Designing a minibinder around an exposed phenylalanine

What should a small helical protein place against a phenylalanine that sits in a strand, with charged residues on either side? The target is the bacterial YbaK/aminoacyl-tRNA synthetase-associated domain-containing protein, and the phenylalanine is F86 in this sequence: MNRIGQSKVYDTLNALGITFDYLEHPAAPTIEIAKQYWTNLESTHCKNLFFRNHKGNRHYLVIFDCDQNLAIHDLEHLLKQGKLSFASEKRMVKYLGLYPGSVSPFGLVNDTEHHVYVFLDENLKKANKLSFHPNDNRASIAIKTEDFIRYMNATGNGYEWIKLYGEKEG

The binder is an 86-residue minibinder, and it begins as: MMTKKEEIEELLSIVFDIVSKPIEAAYEMGYIKKPEEYMEIIDEIEEIIKKLVEFDLVSYEELKELIKKKSPKELRKILKKKLKKN

Folding the sequences together gives this model.
Amino acid sequence: MNRIGQSKVYDTLNALGITFDYLEHPAAPTIEIAKQYWTNLESTHCKNLFFRNHKGNRHYLVIFDCDQNLAIHDLEHLLKQGKLSFASEKRMVKYLGLYPGSVSPFGLVNDTEHHVYVFLDENLKKANKLSFHPNDNRASIAIKTEDFIRYMNATGNGYEWIKLYGEKEG
Amino acid sequence: MMTKKEEIEELLSIVFDIVSKPIEAAYEMGYIKKPEEYMEIIDEIEEIIKKLVEFDLVSYEELKELIKKKSPKELRKILKKKLKKN
């Protein structure tokens, strides 16, 4: 087991029979840095944002296509969870077992209380593969979208697919 | 006639509006790069406010005025002192 990332991520994927592509790279704490390395990984790449509500008693993970730029105010309107703010590093560690710059849906392996609710960009369903950090921004892994959905169902966390940006069909 | 729970909820809402939202705006505009560091200060302020209200150490009106008048770092410092006198 020589892979960069939290071993629990790989243990979980293996237990579910999920195969993955793997890429090591220098630390990539931002989307701009990570894009430089992702040219070697055939997948749809995501932004992963971690929020709290204004009371600080609920937490949300929002995952969407990395080519989109969604402001917090737009997300507040779309998610209908009231006022949102960025979560502190302590909250990231407490609920996802990860640090700023390494936020990932794979942090849910550390959320034993199933506290975090996840909003998924519905357009990601159309991707062949999705890629995320294995809770360590020095690596990226890509899995089939159907296997990502199997992973999400296995976490026990609540989640929903949501329209986060515009079509003109309505 | 607010309960302690209602006072805490209102005070945390004021912290959000006066302290948290400007940090988020500054981040969106590119003026700060690590908003999570500022959110650490806010988390501390919120926890101290909960304790101060729960133990009747500072009145709702005094907390409300402090939140409105002090910077986040000054607010944290003042509130820590009030808790320590306990």
């Amino acid at each position: 087991m020589n892979r960069i990332g939290q071993s629990k991520v790989y243990d979980t994927l293996n237990a579910l029979g999920i195969t993955f592509d793997y890429l090591e790279h220098p630390a990539a704490p931002t989307i701009e840095i990570a894009k430089q390395y992702w040219t070697n990984l055939e997948s749809t790449h995501c932004k992963n944002l971690f929020f709290r509500n204004h009371k600080g008693n609920r937490h949300y993970l929002v995952i969407f296509d990395c080519d989109q730029n969604l402001a917090i105010h737009d997300l507040e309107h779309l998610l209908k969870q009231g006022k949102l703010s960025f979560a502190s590093e302590k909250r990231m560690v407490k609920y996802l077992g990860l640090y700023p710059g390494s936020v990932s849906p794979f942090g849910l392996v550390n959320d034993t209380e199933h506290h975090v609710y996840v909003f998924l960009d519905e357009n990601l369903k159309k991707a062949n593969k999705l890629s995320f950090h294995p809770n360590d921004n020095r690596a990226s892994i890509a899995i089939k979208t159907e296997d990502f959905i199997r992973y999400m169902n296995a976490t026990g966390n609540g989640y929903e697919w949501i329209k986060l940006y515009g079509e003109k069909e309505g | 006639m607010m309960t302690k729970k209602e006072e805490i909820e209102e005070l945390l809402s004021i912290v959000f509006d006066i302290v948290s939202k400007p940090i988020e705006a500054a981040y969106e505009m590119g003026y700060i790069k690590k908003p999570e560091e500022y959110m650490e200060i806010i988390d501390e302020i919120e926890e101290i406010i909960k304790k101060l209200v729960e133990f009747d150490l500072v009145s709702y009106e005094e907390l409300k005025e402090l939140i409105k008048k002090k910077s986040p770092k000054e607010l944290r410092k003042i509130l820590k002192k009030k808790l320590k006198k306990n």

Around F86 lie L84, S85, A87 and S88. Acidic E76 and E89 and basic R52, K83, K90 and R91 surround that patch, while H54 and P100 sit in loops. The binder answers with two helices. On helix 1, F16, D17, K21, E24, Y27 and E28 face the target; on helix 2, P35, E36, M39, E40, D43 and E46 do. Every structure and every outcome here is a computed estimate, still awaiting confirmation by experiment.

Problem: Two helix 2 edits arrive together, E40D and E46Y. The binder's E40 lies against S88 and K90 and hydrogen-bonds to the backbone of E89 and K90; its E46 forms a salt bridge with R52. What does a shorter acid plus an aromatic ring do?

Solution: The variant performs on a par with the starting design in silico, so the start remains the running best. D40 keeps the backbone hydrogen bonds, though its charge sits close to that of E89. Y46 rests on R52 without the salt bridge. A ring can cover an arginine, which may offset the lost charge pairing, but the pair of edits can't be separated here.

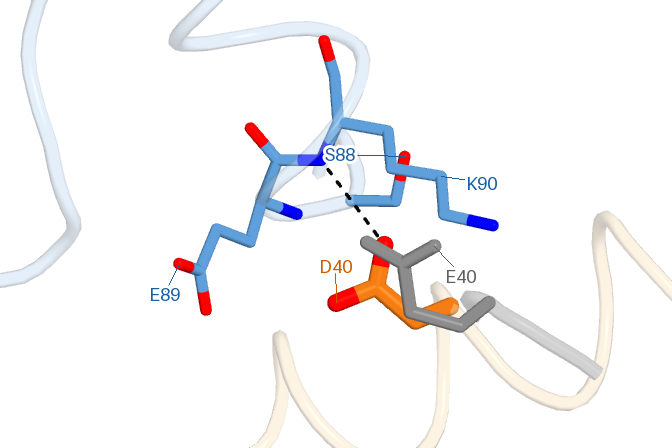
E40D beside target residues S88, E89 and K90, with the old side chain gray, the new one orange and the target blue. Here and below, any dashes link polar atoms that lie close in one sampled model; the description keeps to bonds found in a majority of the models.

Problem: L12, on helix 1, has no steady contact with the target. What might L12W do there?

Solution: The variant outperforms the start in silico and becomes the running best. W12 now lies against H54 and hydrogen-bonds to its backbone. The likely reason is size: the larger aromatic side chain reaches a surface that leucine left alone.

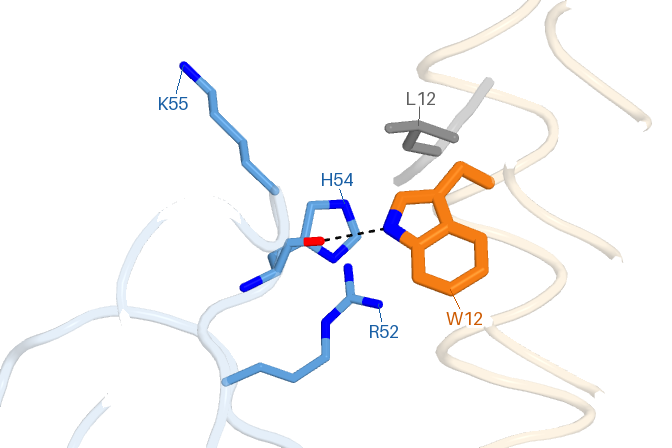
L12W near target residues R52, H54 and K55.

Problem: M39, in the middle of helix 2, covers F86 and S88. Would M39H, a ring with polar character, serve as well?

Solution: The modelled interface deteriorates badly, and the running best stands. H39 still touches F86 and S88 and even gains a hydrogen bond to S85, while the neighbouring E36 loses S88. Perhaps the added polarity suits the surface beside F86 poorly, at a cost the new bond does not repay.

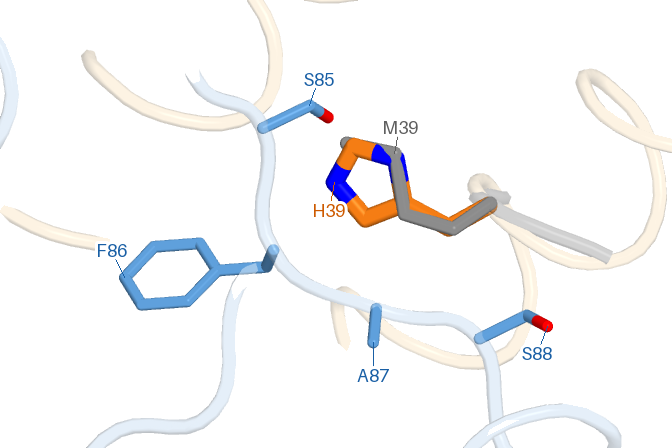
M39H near target residues S85, F86, A87 and S88.

Problem: E46, toward the end of helix 2, pairs with R52. What follows from reversing its charge with E46K?

Solution: This variant falls far below the running best, which is kept. The model finds no placement it can trust, so there are no new contacts to read. A lysine facing R52 would set like charges against each other, a plausible cause of the trouble.

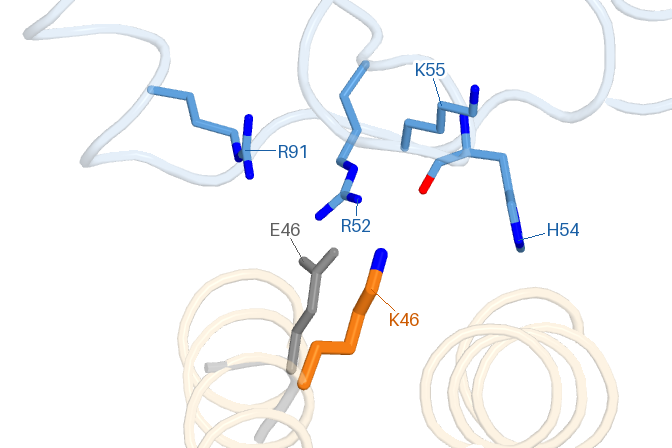
E46K, laid onto the earlier design's pose, near target residues R52, H54, K55 and R91.

Problem: E36, early in helix 2, sits against S88 and P100. How does the site take E36K?

Solution: Predicted performance drops steeply, and the running best is unchanged. Once more the model offers no dependable pose. E36 makes no salt bridge that would account for the loss, so the contacts leave it unexplained.

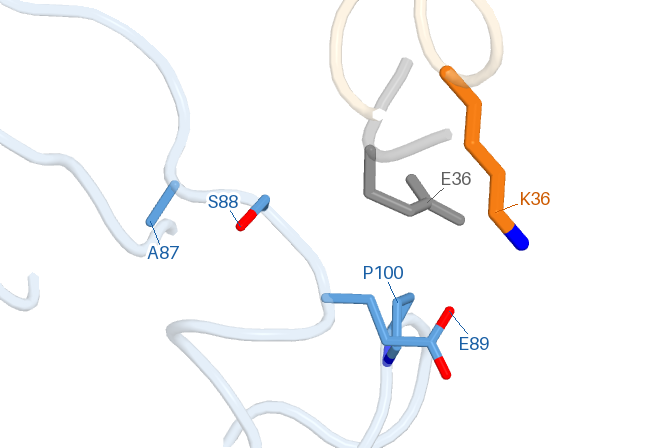
E36K near target residues A87, S88, E89 and P100.

Problem: Does a different positive side chain fare otherwise? E36R replaces the same glutamate, with its contacts to S88 and P100.

Solution: It is expected to reduce affinity severely, and the running best holds. The binder's position is again unresolved. Two basic residues now give the same result, which suggests that positive charge itself is unwelcome here, although no contact shows why.

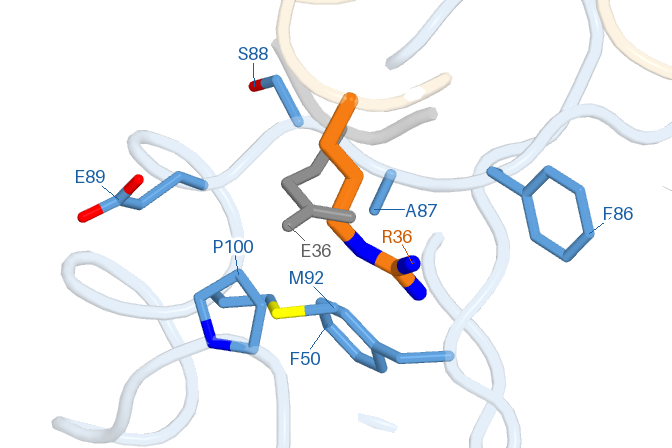
E36R near target residues F50, F86, A87, S88, E89, M92 and P100.

Problem: Two helix 1 edits come as a pair, D17M and E28N. D17 forms a salt bridge with K83; E28 touches A71 and hydrogen-bonds to the backbone of I72. What happens when both acids become neutral?

Solution: The variant underperforms the running best in silico, so neither edit is carried forward. M17 has no steady partner, and N28 keeps A71 but not the hydrogen bond to I72. Losing a charge pair and a polar contact could explain the decline, but the shares of the two edits remain unknown.

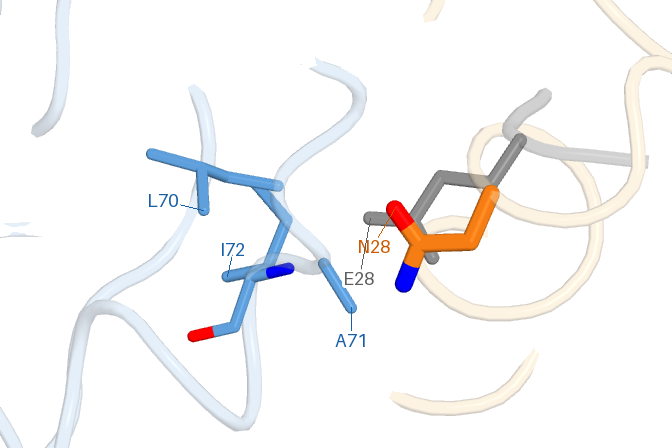
E28N near target residues L70, A71 and I72.

Problem: F16, on helix 1, spreads over H54, K83, L84 and S85. Can F16H, smaller and more polar, take its place?

Solution: The modelled interface neither improves nor deteriorates noticeably, and the running best stays. H16 hydrogen-bonds to E76 and S85 and still touches K83 and L84. Meanwhile W12 gives up H54 for K55. The new polar contacts may roughly balance the lost aromatic ones.

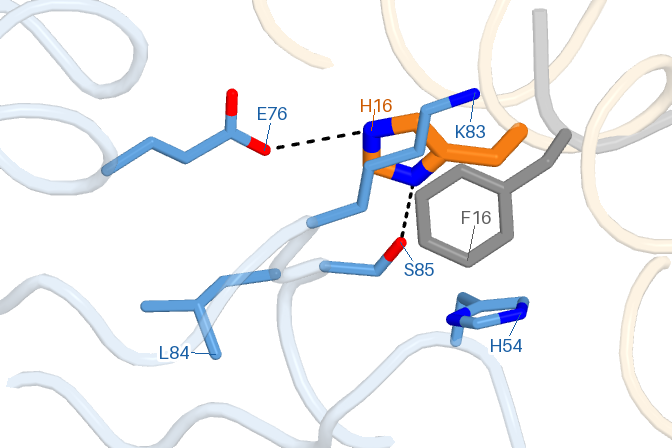
F16H near target residues H54, E76, K83, L84 and S85.

Problem: E36L and E46L are made together on helix 2. E36 touches S88 and P100, and E46 pairs with R52. What if both acids turn greasy?

Solution: The variant does far worse than the running best, which is retained. No convincing pose emerges. Removing two charges, one of them paired with R52, may be the cause, but this test cannot say which leucine does the harm.

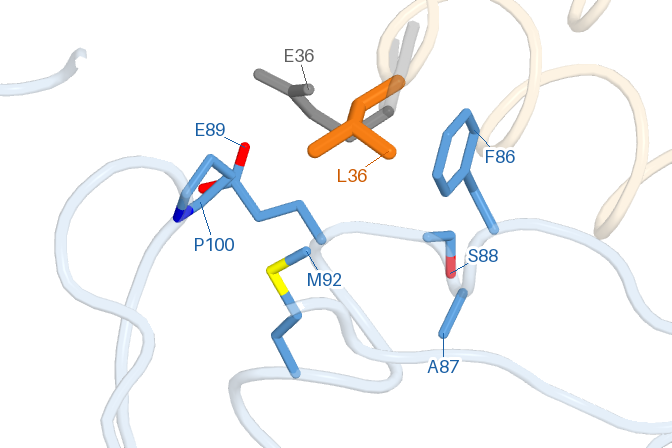
E36L near target residues F86, A87, S88, E89, M92 and P100.

Problem: E40D returns, this time alone. In the running best, E40 contacts S88, E89 and K90 and hydrogen-bonds to the backbone of E89 and K90, with its charge close to that of E89. What does the shorter acid do by itself?

Solution: It is expected to enhance affinity, and it joins L12W in the running best. D40 keeps both backbone hydrogen bonds, and the like charge of E89 is still close. Nearby, K34 reaches P100, while E36 touches A87 and forms a backbone-to-backbone hydrogen bond with E89. The smaller side chain may let the helix settle closer, though that is only an inference.

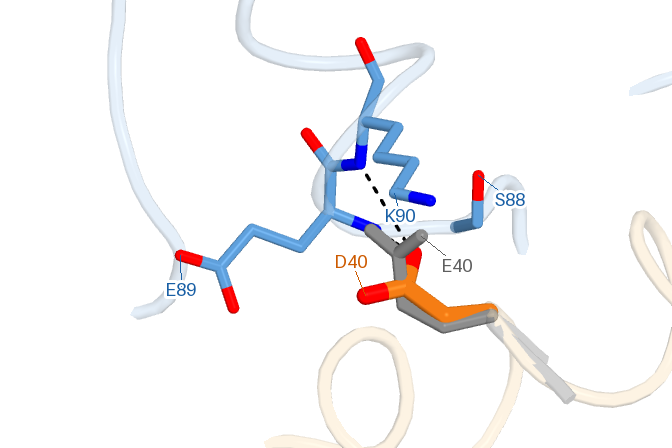
E40D, made alone, near target residues S88, E89 and K90.

Problem: M39 covers F86 and S88. What does M39Y, a larger aromatic side chain, bring?

Solution: The result is level with the running best, which does not change. Y39 touches the same two residues, and W12 picks up R52. Tyrosine's ring can cover F86 much as methionine does, which fits the even outcome.

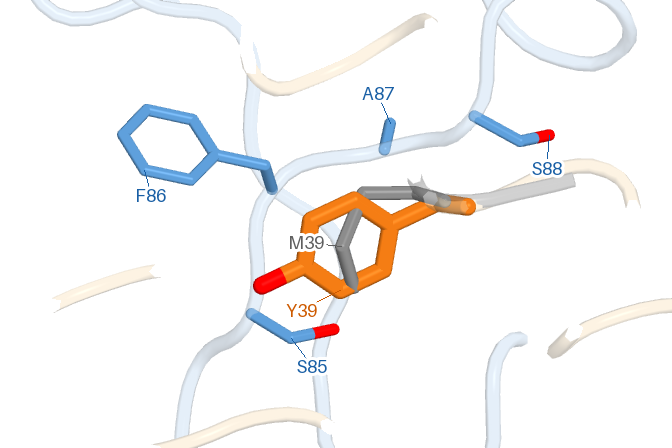
M39Y near target residues S85, F86, A87 and S88.

Problem: E36 now contacts A87, S88, M92 and P100, and its backbone bonds to that of E89. What does E36V, small and greasy, do?

Solution: The variant underperforms in silico, and the running best survives. V36 touches S88, E89 and P100, but the backbone bond is gone. K33 loses T30 and its salt bridge with E32, and K34 loses P100, despite new hydrogen bonds from K21 and E24. A polar side chain seems to suit this position better.

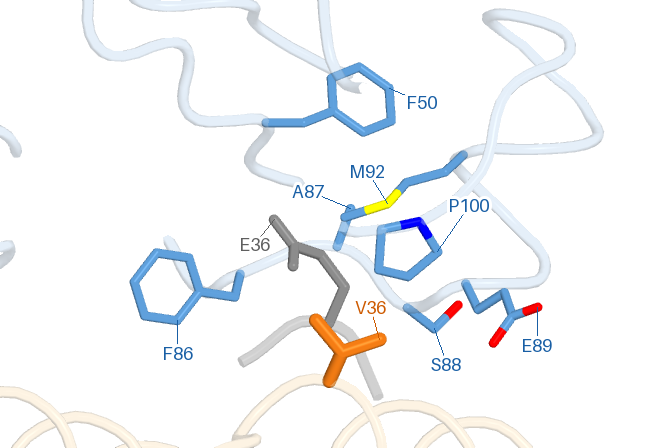
E36V near target residues F50, F86, A87, S88, E89, M92 and P100.

Problem: Two acids are shortened at once, E24D on helix 1 and E46D on helix 2. E24 touches I72 and F86 with its charge close to that of E76; E46 pairs with R52. What do the shorter versions do?

Solution: The modelled interface improves, and both edits enter the running best. D24 contacts I72 and S85, and hydrogen-bonds to S85 and to the backbone of F86. D46 has no steady contact, while W12 now covers R52. The new hydrogen bonds at D24 offer a likely reason, but the edits were never tested apart.

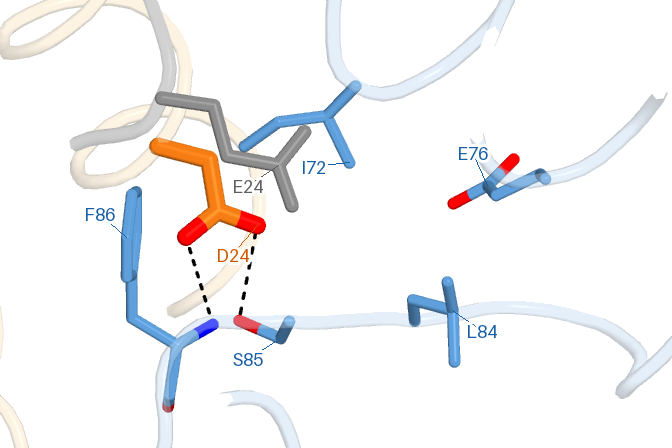
E24D near target residues I72, E76, L84, S85 and F86.

Problem: P35, at the start of helix 2, rests on F86. Could P35M, flexible and also nonpolar, do the same job?

Solution: Predicted binding suffers heavily, and the running best remains. The model cannot place this binder with confidence. Both side chains are nonpolar, so polarity does not explain the loss, and neither do the contacts.

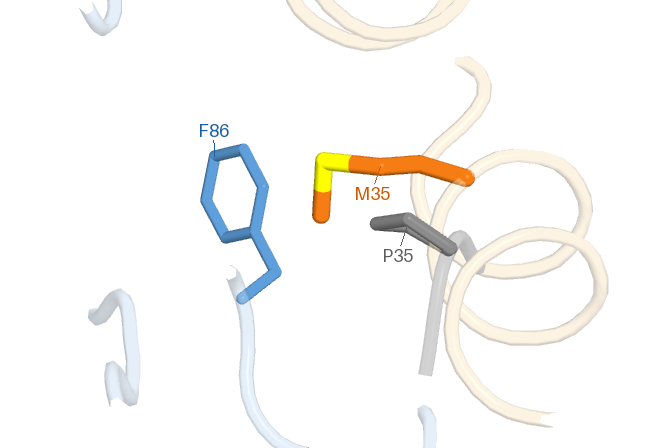
P35M near target residue F86.

Problem: M39 now touches F86, A87 and S88. What if M39A trims it almost to nothing?

Solution: The variant matches the running best in silico, and nothing is carried forward. A39 reaches only S88, and contacts from D24, K33 and K34 thin out, though D40 gains S88. Alanine is small but still nonpolar, which may be why the site tolerates it.

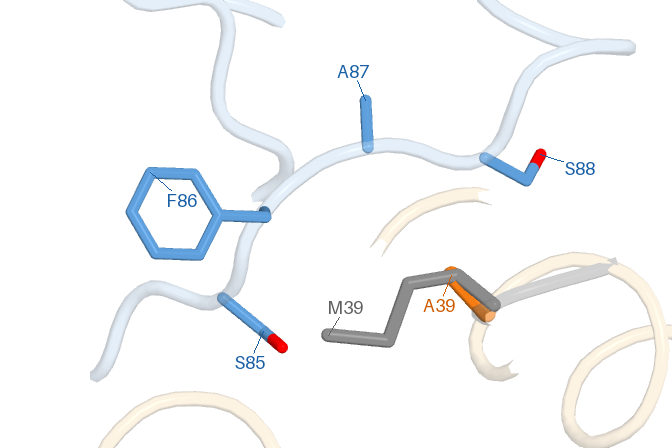
M39A near target residues S85, F86, A87 and S88.

Problem: Y60, on helix 3, has no steady contact with the target. Does Y60F, which removes one hydroxyl, matter?

Solution: It is expected to reduce affinity, so the tyrosine stays in the running best. F60 makes no target contact either. Elsewhere W12 loses R52 and its hydrogen bond to H54, while D46 pairs with R52 and S13 bonds to H54. These shifts do not clearly explain the decline.

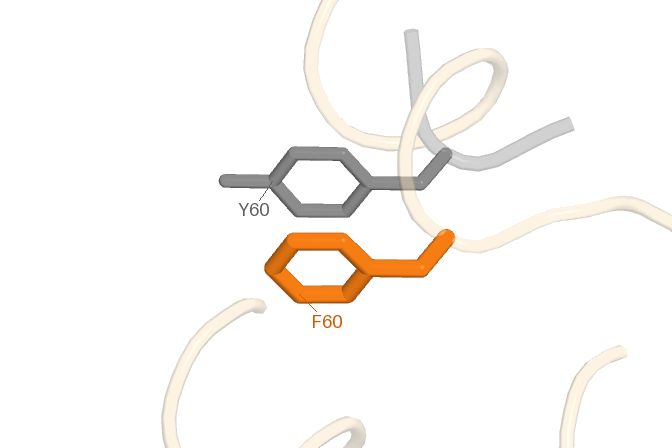
Y60F on helix 3, with no target residue close enough to be drawn.

Problem: D40 hydrogen-bonds to S88 and to the backbone of E89 and K90. What happens when D40M removes the acid?

Solution: The modelled interface deteriorates sharply, and the running best is kept. M40 still touches E89 and K90, but all those hydrogen bonds vanish. Methionine cannot replace them, which is the likeliest reason for the loss.

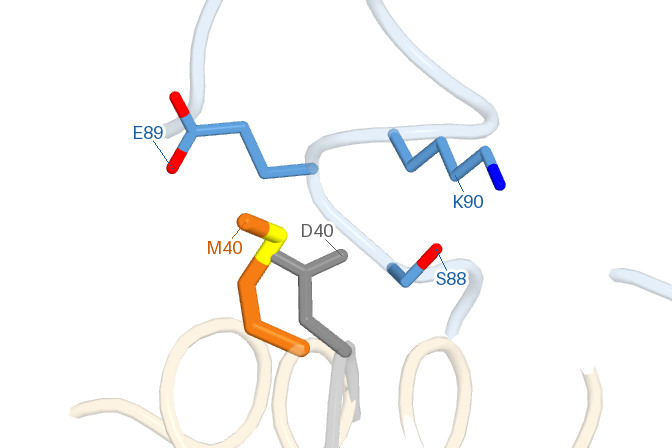
D40M near target residues S88, E89 and K90.

Problem: E36 touches A87, S88, M92 and P100. What does E36Q do, keeping the size and polarity but not the charge?

Solution: The variant comes out even with the running best, which therefore stands. Q36 contacts S88, E89, M92 and P100, although the backbone bond to E89 is lost. Glutamine's similar size and polarity probably explain the tie, and suggest that negative charge is not essential here.

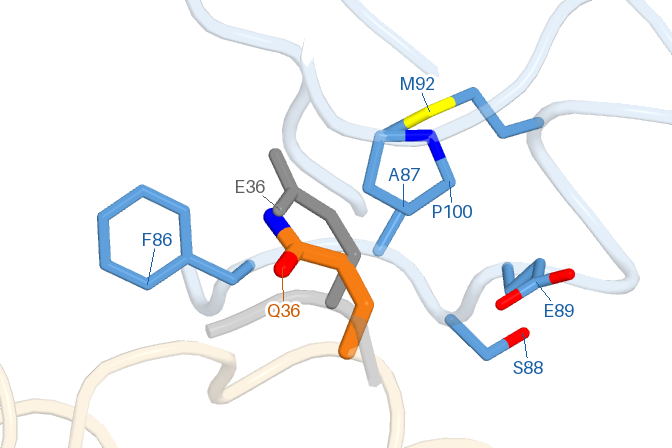
E36Q near target residues F86, A87, S88, E89, M92 and P100.

The overall best carries L12W, E40D, E24D and E46D, and is predicted to far outperform the start: MMTKKEEIEELWSIVFDIVSKPIDAAYEMGYIKKPEEYMDIIDEIDEIIKKLVEFDLVSYEELKELIKKKSPKELRKILKKKLKKN

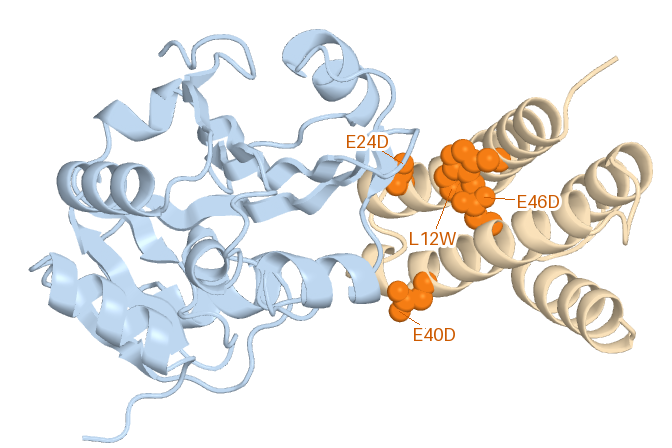
The whole final complex, target pale blue and binder pale orange, with the side chains that differ from the start as orange spheres.

What, then, does this target want from a binder? The predictions favor a large aromatic at position 12, against H54 and R52. Position 16 accepts phenylalanine or histidine. Position 40 wants an acid, preferably the shorter one, to hydrogen-bond to the backbone of E89 and K90; methionine there is costly. Position 36 favors glutamate or glutamine, while lysine and arginine are best avoided and valine is weaker. Position 39, over F86, takes methionine, tyrosine or alanine but not histidine. Proline is the safer choice at 35, and tyrosine at 60, though the contacts don't say why. Near R52, position 46 should not be lysine. Aspartates at 24 and 46 help as a pair, with credit unassigned, and the acids at 17 and 28 look worth keeping, though they were only tested together.